Designing a nanobody against DksA

The binder covers a mostly helical surface of DksA, an RNA polymerase-binding transcription factor, here from Planctomycetales. A helix near the start of the chain forms one side of this surface, and a short helix and loop near the end form the other. Both sides mix glutamates with hydrophobic residues.

The target sequence is MPDKQFIATMKQVLLELECELTERLSHDIDAERPGIDSAVGRLSFIDAYQQHEMDLNTRRRSAAQLASVHGALARIEKGNYGICERCGQEIDPERLEYLPETPFCTDCNT

The starting nanobody is QVQLVESGGGLVQAGGSLRLSCTASGRTSLILSVAWFRQAPGKEREFLATVGWILGRTYYMDSVKGRFTISRDKGKNTVYLQMDSLKPEDTAVYYCTAISRVTHEFAYWGQGTQVTVSS

Computed backbone of the complex, before any changes:
Amino acid sequence: MPDKQFIATMKQVLLELECELTERLSHDIDAERPGIDSAVGRLSFIDAYQQHEMDLNTRRRSAAQLASVHGALARIEKGNYGICERCGQEIDPERLEYLPETPFCTDCNT
Amino acid sequence: QVQLVESGGGLVQAGGSLRLSCTASGRTSLILSVAWFRQAPGKEREFLATVGWILGRTYYMDSVKGRFTISRDKGKNTVYLQMDSLKPEDTAVYYCTAISRVTHEFAYWGQGTQVTVSS
């Protein structure tokens, strides 16, 4: 069983992550798609398009992380946080410090 | 938002010691780890050492291993860099920085503190 104080610390981390990720996803990072009538040249259009693609990937990663954070908070409520959902073994505390939202130990996360 | 403030820099003779401090404030639960970098004039920033925010695992570059010690006082949200056996080559601006749990990148930077080692 992971230490009770460690779980309380991880809950605080997860709640802060939830708050931050929710705020990041509420910003409109898709506000404008670059176009010819934006008074930018062809090189400027390519640069703006590449930035837009990077923003979409960041948004997808944040949404996936938030879903995992919600799952981890639910596991804390149920009393099974820190137990790998695939193999049932305890997840290494250093892995939980790095990825508090993970449901899997290193061996099962492939 | 996390803010980092360094202190403890100054002038010291070669062979001497200094302890730098880095105090974090704001949403410090978003910190994954704290690291120290330095930048000498005309050179690139150089990573020195890091410490994990919760479990306190440390990591050192070979260039400073044995001379520098990174440590953490979690109760004060403060990370220290104890620098011993200082050399003129250690003269630089020293920065603390923190890796964000959200981005896993060095997202928060202090203002820097000057360390000058005279021969």
């Amino acid at each position: 069983m992971p230490d009770k104080q460690f779980i309380a610390t991880m809950k605080q981390v997860l709640l802060e992550l939830e708050c931050e990720l929710t705020e990041r996803l509420s910003h409109d990072i898709d506000a404008e798609r670059p176009g010819i009538d934006s008074a930018v040249g062809r090189l400027s259009f390519i640069d703006a398009y590449q930035q837009h693609e990077m923003d979409l990937n960041t948004r997808r990663r944040s949404a996936a992380q938030l879903a995992s954070v919600h799952g981890a908070l639910a596991r804390i409520e149920k009393g099974n946080y820190g137990i790998c959902e695939r193999c049932g073994q305890e997840i290494d505390p250093e892995r939980l410090e790095y990825l508090p939202e993970t449901p899997f130990c290193t061996d099962c996360n492939t | 938002q996390v803010q980092l403030v360094e202190s403890g820099g100054g002038l010291v003779q070669a062979g001497g010691s200094l302890r730098l401090s880095c105090t974090a404030s704001g949403r410090t639960s978003l910190i994954l780890s704290v690291a120290w970098f330095r930048q000498a004039p005309g050179k690139e920033r150089e990573f020195l050492a890091t410490v994990g925010w919760i479990l306190g695992r440390t990591y050192y570059m070979d260039s400073v291993k044995g001379r520098f010690t990174i440590s953490r006082d979690k109760g004060k949200n403060t990370v220290y860099l104890q620098m011993d056996s200082l050399k003129p080559e250690d003269t630089a601006v020293y920065y603390c920085t923190a890796i964000s749990r959200v981005t896993h990148e060095f997202a928060y930077w202090g203002q820097g503190t000057q360390v000058t080692v005279s021969s």

Residues are numbered sequentially along each chain, without an antibody numbering scheme. All structures and binding outcomes here are computed, and none has been checked by experiment. Each mutant is built on and compared with the working design, the best one so far.

We begin in the binder's CDR3, with leucine in place of Val102 and isoleucine in place of Thr103. The valine rests against the target's Glu20 and Arg24, while the threonine only grazes Arg24. The pair is predicted to weaken binding. Leu102 meets the target's Leu17, Glu20 and Leu21, and Ile103 reaches Arg61 and Gln65. However, the binder shifts and its Arg27 loses a salt bridge to the target's Glu16, which may outweigh the gains.

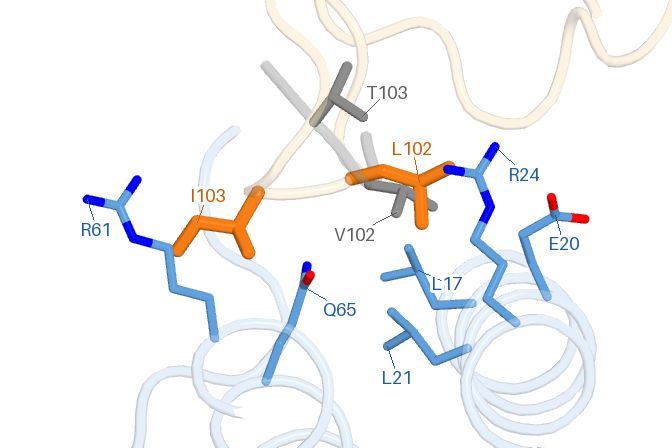
Leucine at binder position 102 and isoleucine at 103 near the target's Leu17, Glu20, Arg24 and Gln65, with old side chains gray, new ones orange and target residues blue. Here and below, any dashes link polar atoms that lie close in one sampled model; the description keeps to bonds found in a majority of the models.

The next mutant has lysine in place of Arg27 in CDR1 and tryptophan in place of Arg101 in CDR3. Arg27 forms salt bridges with the target's Glu16 and Glu20; Arg101 touches its Val13 and hydrogen-bonds to the backbone of Glu97. These mutations are predicted to weaken binding greatly, and no reliable pose emerges. Lysine may span the glutamates less well, or tryptophan may be too bulky.

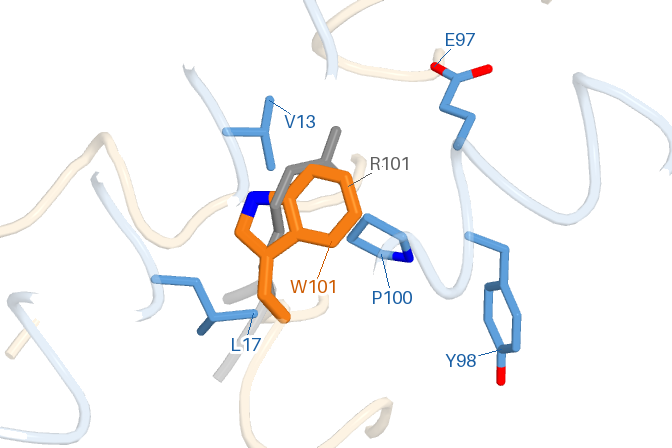
Tryptophan at binder position 101, with the target's Val13, Glu97 and Tyr98.

In CDR2, consider threonine in place of Arg57, which makes a salt bridge with the target's Glu94. Predicted binding is essentially unchanged, and the working design stays. Threonine hydrogen-bonds to the same glutamate, so the charge pair seems dispensable.

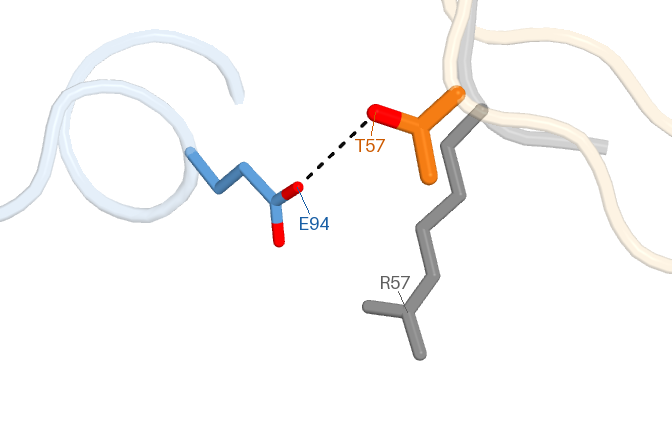
Threonine at binder position 57 beside the target's Glu94.

Now take isoleucine in place of Leu30, a CDR1 residue lying against the target's Glu16, Leu17 and Glu20. The mutation is predicted to weaken binding. Isoleucine only brushes Glu16 and Leu17, and the binder's Arg27 loses its salt bridge to Glu16. Although the two side chains are isomers, isoleucine branches closer to the backbone, and that shape probably fits this helix less well.

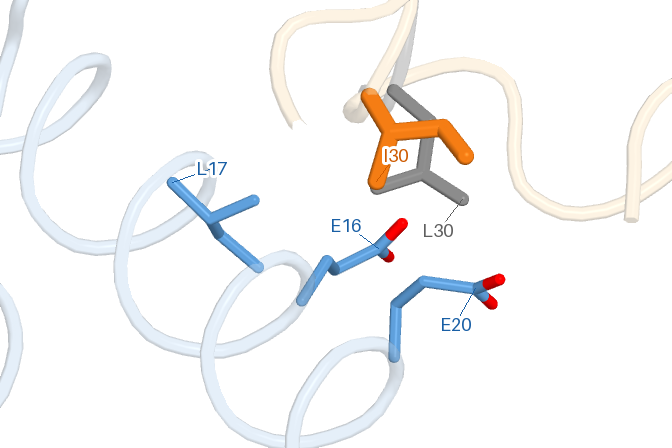
Isoleucine at binder position 30, with the target's Glu16, Leu17 and Glu20.

Another mutant combines valine in place of Ser29, which touches the target's Glu16, with tyrosine in place of Leu30, which contacts Glu16, Leu17 and Glu20. Together they are expected to weaken binding. In a shifted pose, Val29 reaches the target's Gln12, Val13 and Glu16, while Tyr30 hydrogen-bonds to Glu20. That bond may be poor compensation for the leucine's packing and for the salt bridge from the binder's Arg27 to Glu20, both now gone.

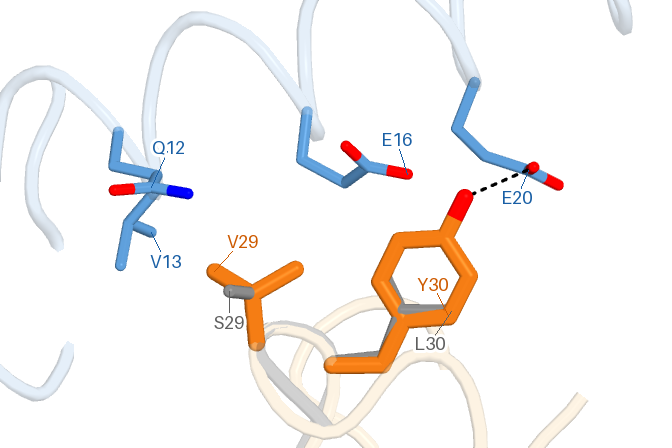
Valine at binder position 29 and tyrosine at 30 near the target's Gln12, Glu16 and Glu20, with the old binder overlaid on the new pose.

With proline in place of Leu30, the same contacts along the target's helix are in question. The prediction is that this greatly weakens binding. No dependable pose is found. Proline restricts the backbone and lacks leucine's reach, and either property could disturb CDR1.

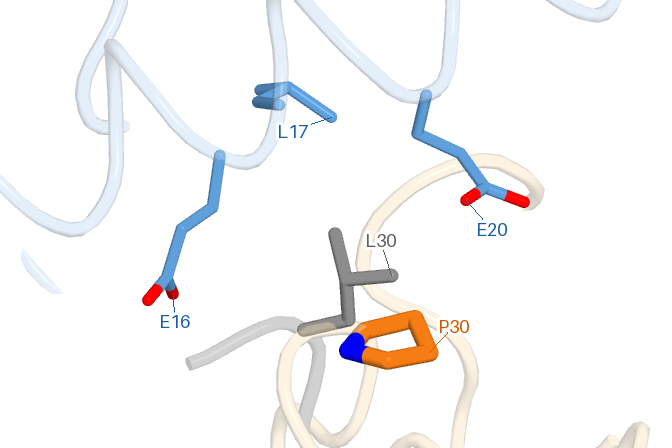
Proline at binder position 30, with the target's Glu16, Leu17 and Glu20.

Proline in place of Leu30 is then paired with tyrosine in place of Arg101, the residue that meets the target's Val13 and Glu97 backbone. This mutant is predicted to weaken binding, though less severely than proline alone. The pose is again uncertain, so contacts cannot explain the difference.

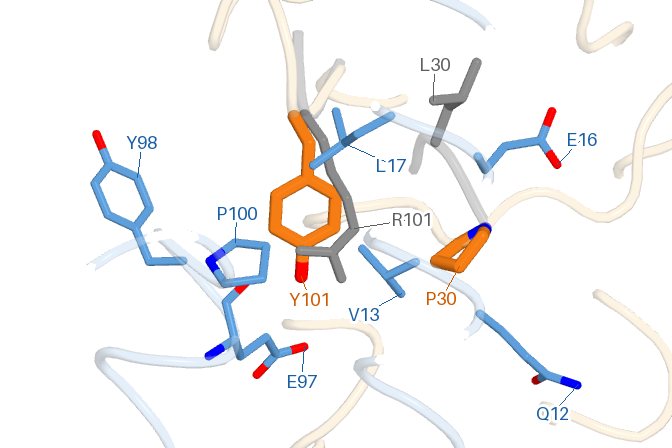
Tyrosine at binder position 101 and proline at 30, overlaid on the earlier pose near the target's Val13, Glu16, Leu17 and Tyr98.

Next comes valine in place of Ile54 in CDR2. The isoleucine sits against the target's Thr9, Met10 and Glu97, and its backbone hydrogen-bonds to Glu97. The mutation leaves predicted binding about level and is not adopted. Valine preserves these contacts and also touches the target's Phe6, suggesting that either branched side chain serves.

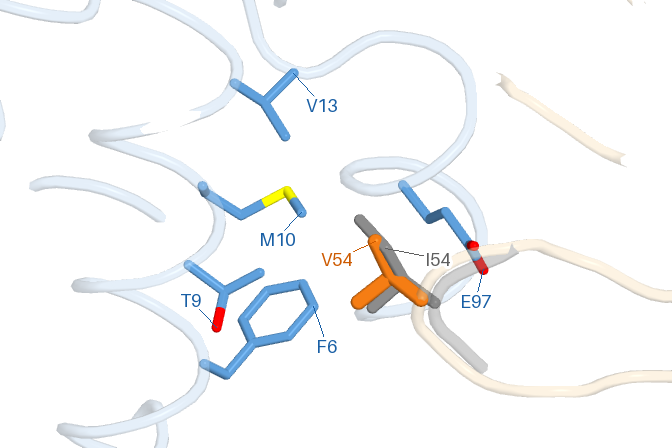
Valine at binder position 54 among the target's Phe6, Thr9, Met10 and Glu97.

What about leucine in place of Arg101, with its contact to the target's Val13 and hydrogen bond to the Glu97 backbone? This is predicted to strengthen binding, and the mutant becomes the working design. Leu101 trades those contacts for packing against the target's Pro100. The binder's Ile54 leaves the target's Met10, but its His104 gains a hydrogen bond to the backbone of the target's Tyr98. A moderately sized hydrophobic residue plausibly suits this largely nonpolar spot better than a long, charged one.

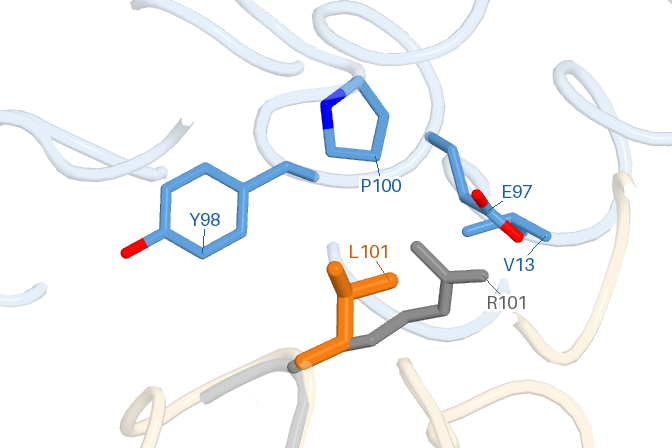
Leucine at binder position 101 near the target's Val13, Tyr98 and Pro100, with the old binder overlaid on the new pose.

The following mutant carries leucine in place of Ser33, which has no consistent target contact, and alanine in place of Gly52, which grazes the target's Glu97. The combination is computed to weaken binding. Leu33 finds the target's Tyr49, and Ala52 still only grazes Glu97. The binder's Trp53 loses its backbone hydrogen bond to Glu97, a possible cause that cannot be assigned to either mutation.

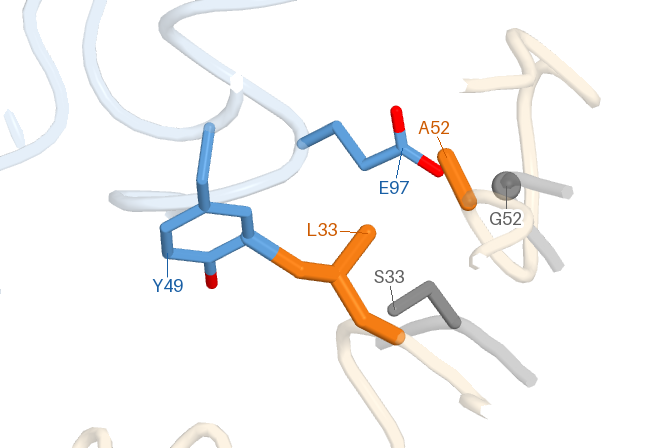
Leucine at binder position 33 and alanine at 52, with the target's Tyr49 and Glu97.

Now consider leucine in place of Ser29, which touches the target's Glu16, and serine in place of Gly52, at the edge of its Glu97. The two are predicted to strengthen binding, and both join Leu101 in the working design. The pose shifts, with Leu29 lying against the target's Gln12 and Glu16, Ser52 hydrogen-bonding to Glu97, and Leu101 also reaching Leu17. Wider packing and a hydroxyl for the carboxylate could each help, but their effects are not separated.

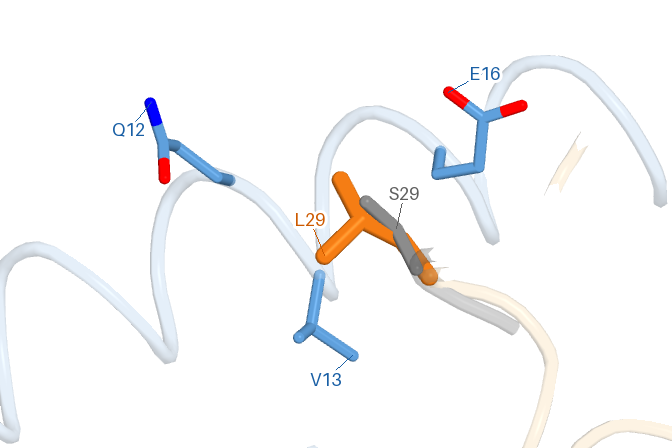
Leucine at binder position 29, with the target's Gln12, Val13 and Glu16.

Then come isoleucine in place of Leu29 and valine in place of Leu30. These leucines together cover the target's Gln12, Glu16, Leu17 and Glu20. The mutant is predicted to weaken binding sharply. The binder moves, and although Ile29 adds the target's Val13, Val30 retains only Glu16. Lost packing at position 30 is a likely contributor, as with isoleucine there.

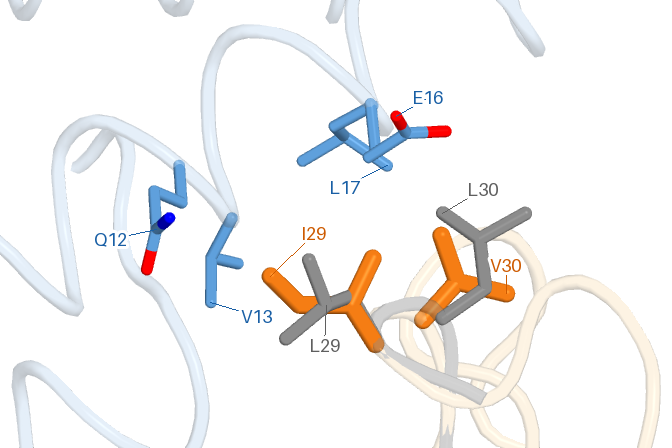
Isoleucine at binder position 29 and valine at 30 near the target's Gln12, Glu16 and Leu17, with the old binder overlaid on the new pose.

An aromatic pair follows: tyrosine in place of Leu29, which contacts the target's Gln12 and Glu16, and phenylalanine in place of Arg57, the partner of its Glu94. In the model, they weaken binding. Tyr29 adds the target's Val13, and Phe57 rests on Glu94 without a salt bridge. Since threonine does without that bridge too, ring bulk or a nonpolar group beside the glutamate may be the trouble.

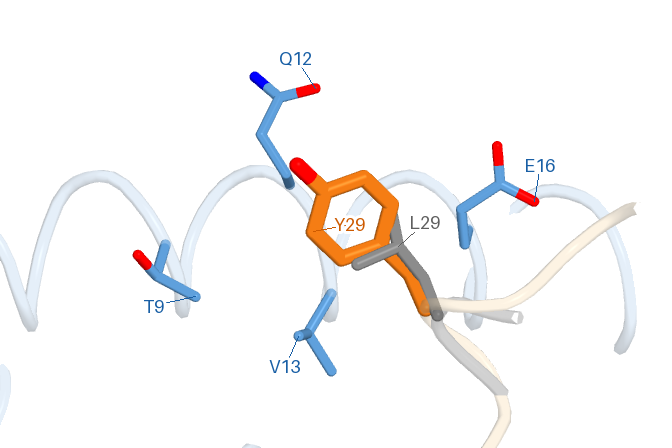
Tyrosine at binder position 29, with the target's Thr9, Gln12, Val13 and Glu16.

Take glutamate in place of Val102, which now leans on the target's Arg24. This mutation is predicted to weaken binding by a wide margin. No trustworthy pose results. Glutamate might seem a natural partner for Arg24, but the target's Glu20 is close and could repel it.

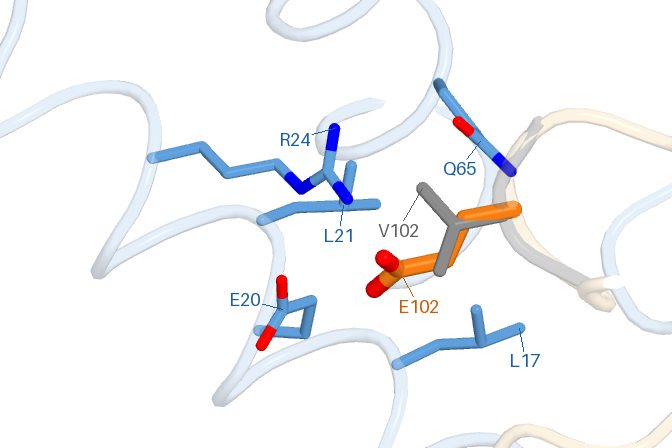
Glutamate at binder position 102, overlaid on the earlier pose near the target's Leu17, Glu20 and Arg24.

Another mutant has phenylalanine in place of Trp53, whose backbone bonds to the target's Glu97, and asparagine in place of Leu101, which contacts its Leu17 and Pro100. The expected effect is to weaken binding. Phe53 keeps the backbone bond, while Asn101 keeps Leu17 but loses Pro100. A polar amide probably suits this spot poorly, though the smaller ring at 53 may also matter.

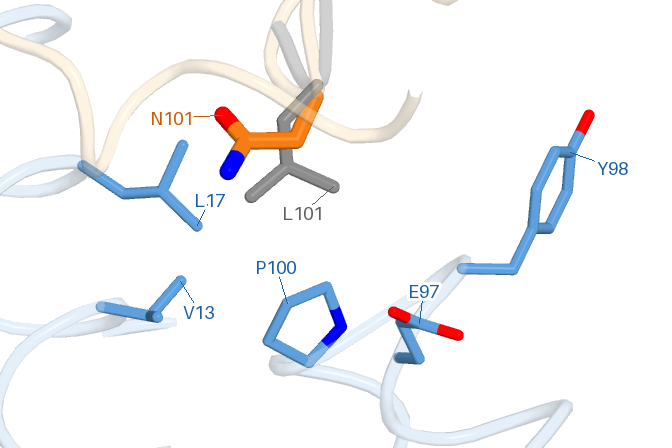
Asparagine at binder position 101, with the target's Leu17, Tyr98 and Pro100.

Threonine in place of Arg57, the salt-bridge partner of the target's Glu94, returns in the current background. It is predicted neither to strengthen nor to weaken binding appreciably, so arginine stays. This time threonine scarcely reaches Glu94, further suggesting that the contact contributes little.

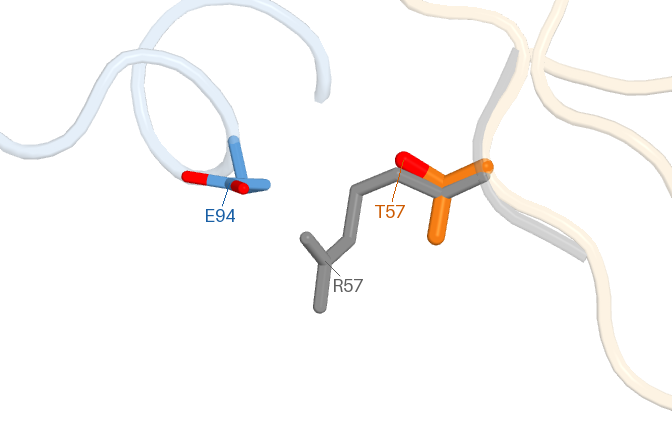
Threonine at binder position 57, with the target's Glu94.

The best design overall carries Leu29, Ser52 and Leu101. Together these are predicted to strengthen binding greatly over the start, and the interface is modelled with confidence.

Its sequence is QVQLVESGGGLVQAGGSLRLSCTASGRTLLILSVAWFRQAPGKEREFLATVSWILGRTYYMDSVKGRFTISRDKGKNTVYLQMDSLKPEDTAVYYCTAISLVTHEFAYWGQGTQVTVSS

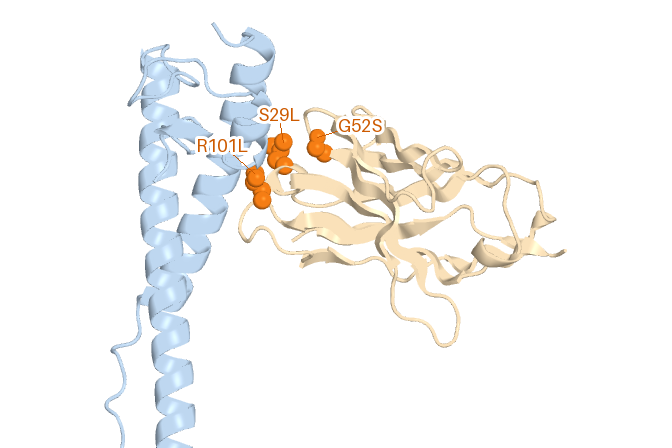
The final complex, with the target pale blue, the binder pale orange and side chains that differ from the start as orange spheres.

Along the target's first helix, the predictions favor leucine at binder position 30, against Glu16, Leu17 and Glu20. The best design flanks it with Arg27, which pairs with both glutamates, and Leu29, though neither is tested alone. In CDR3, they favor leucine at 101, against the target's Leu17 and Pro100, and a small uncharged residue such as valine at 102.

On the other side, the target's Glu97 appears to anchor CDR2, accepting hydrogen bonds from Ser52 and the backbone of binder residues 53 to 55. Isoleucine or valine at 54 and leucine at 55 supply packing near the target's Phe6, and the binder's Leu32 and His104 meet its Tyr98. Position 57 tolerates arginine or threonine. The predictions argue against proline or branching near the backbone at 30, a negative charge at 102, and new contacts gained at the expense of the Arg27 salt bridges or the hydrogen bonds to Glu97.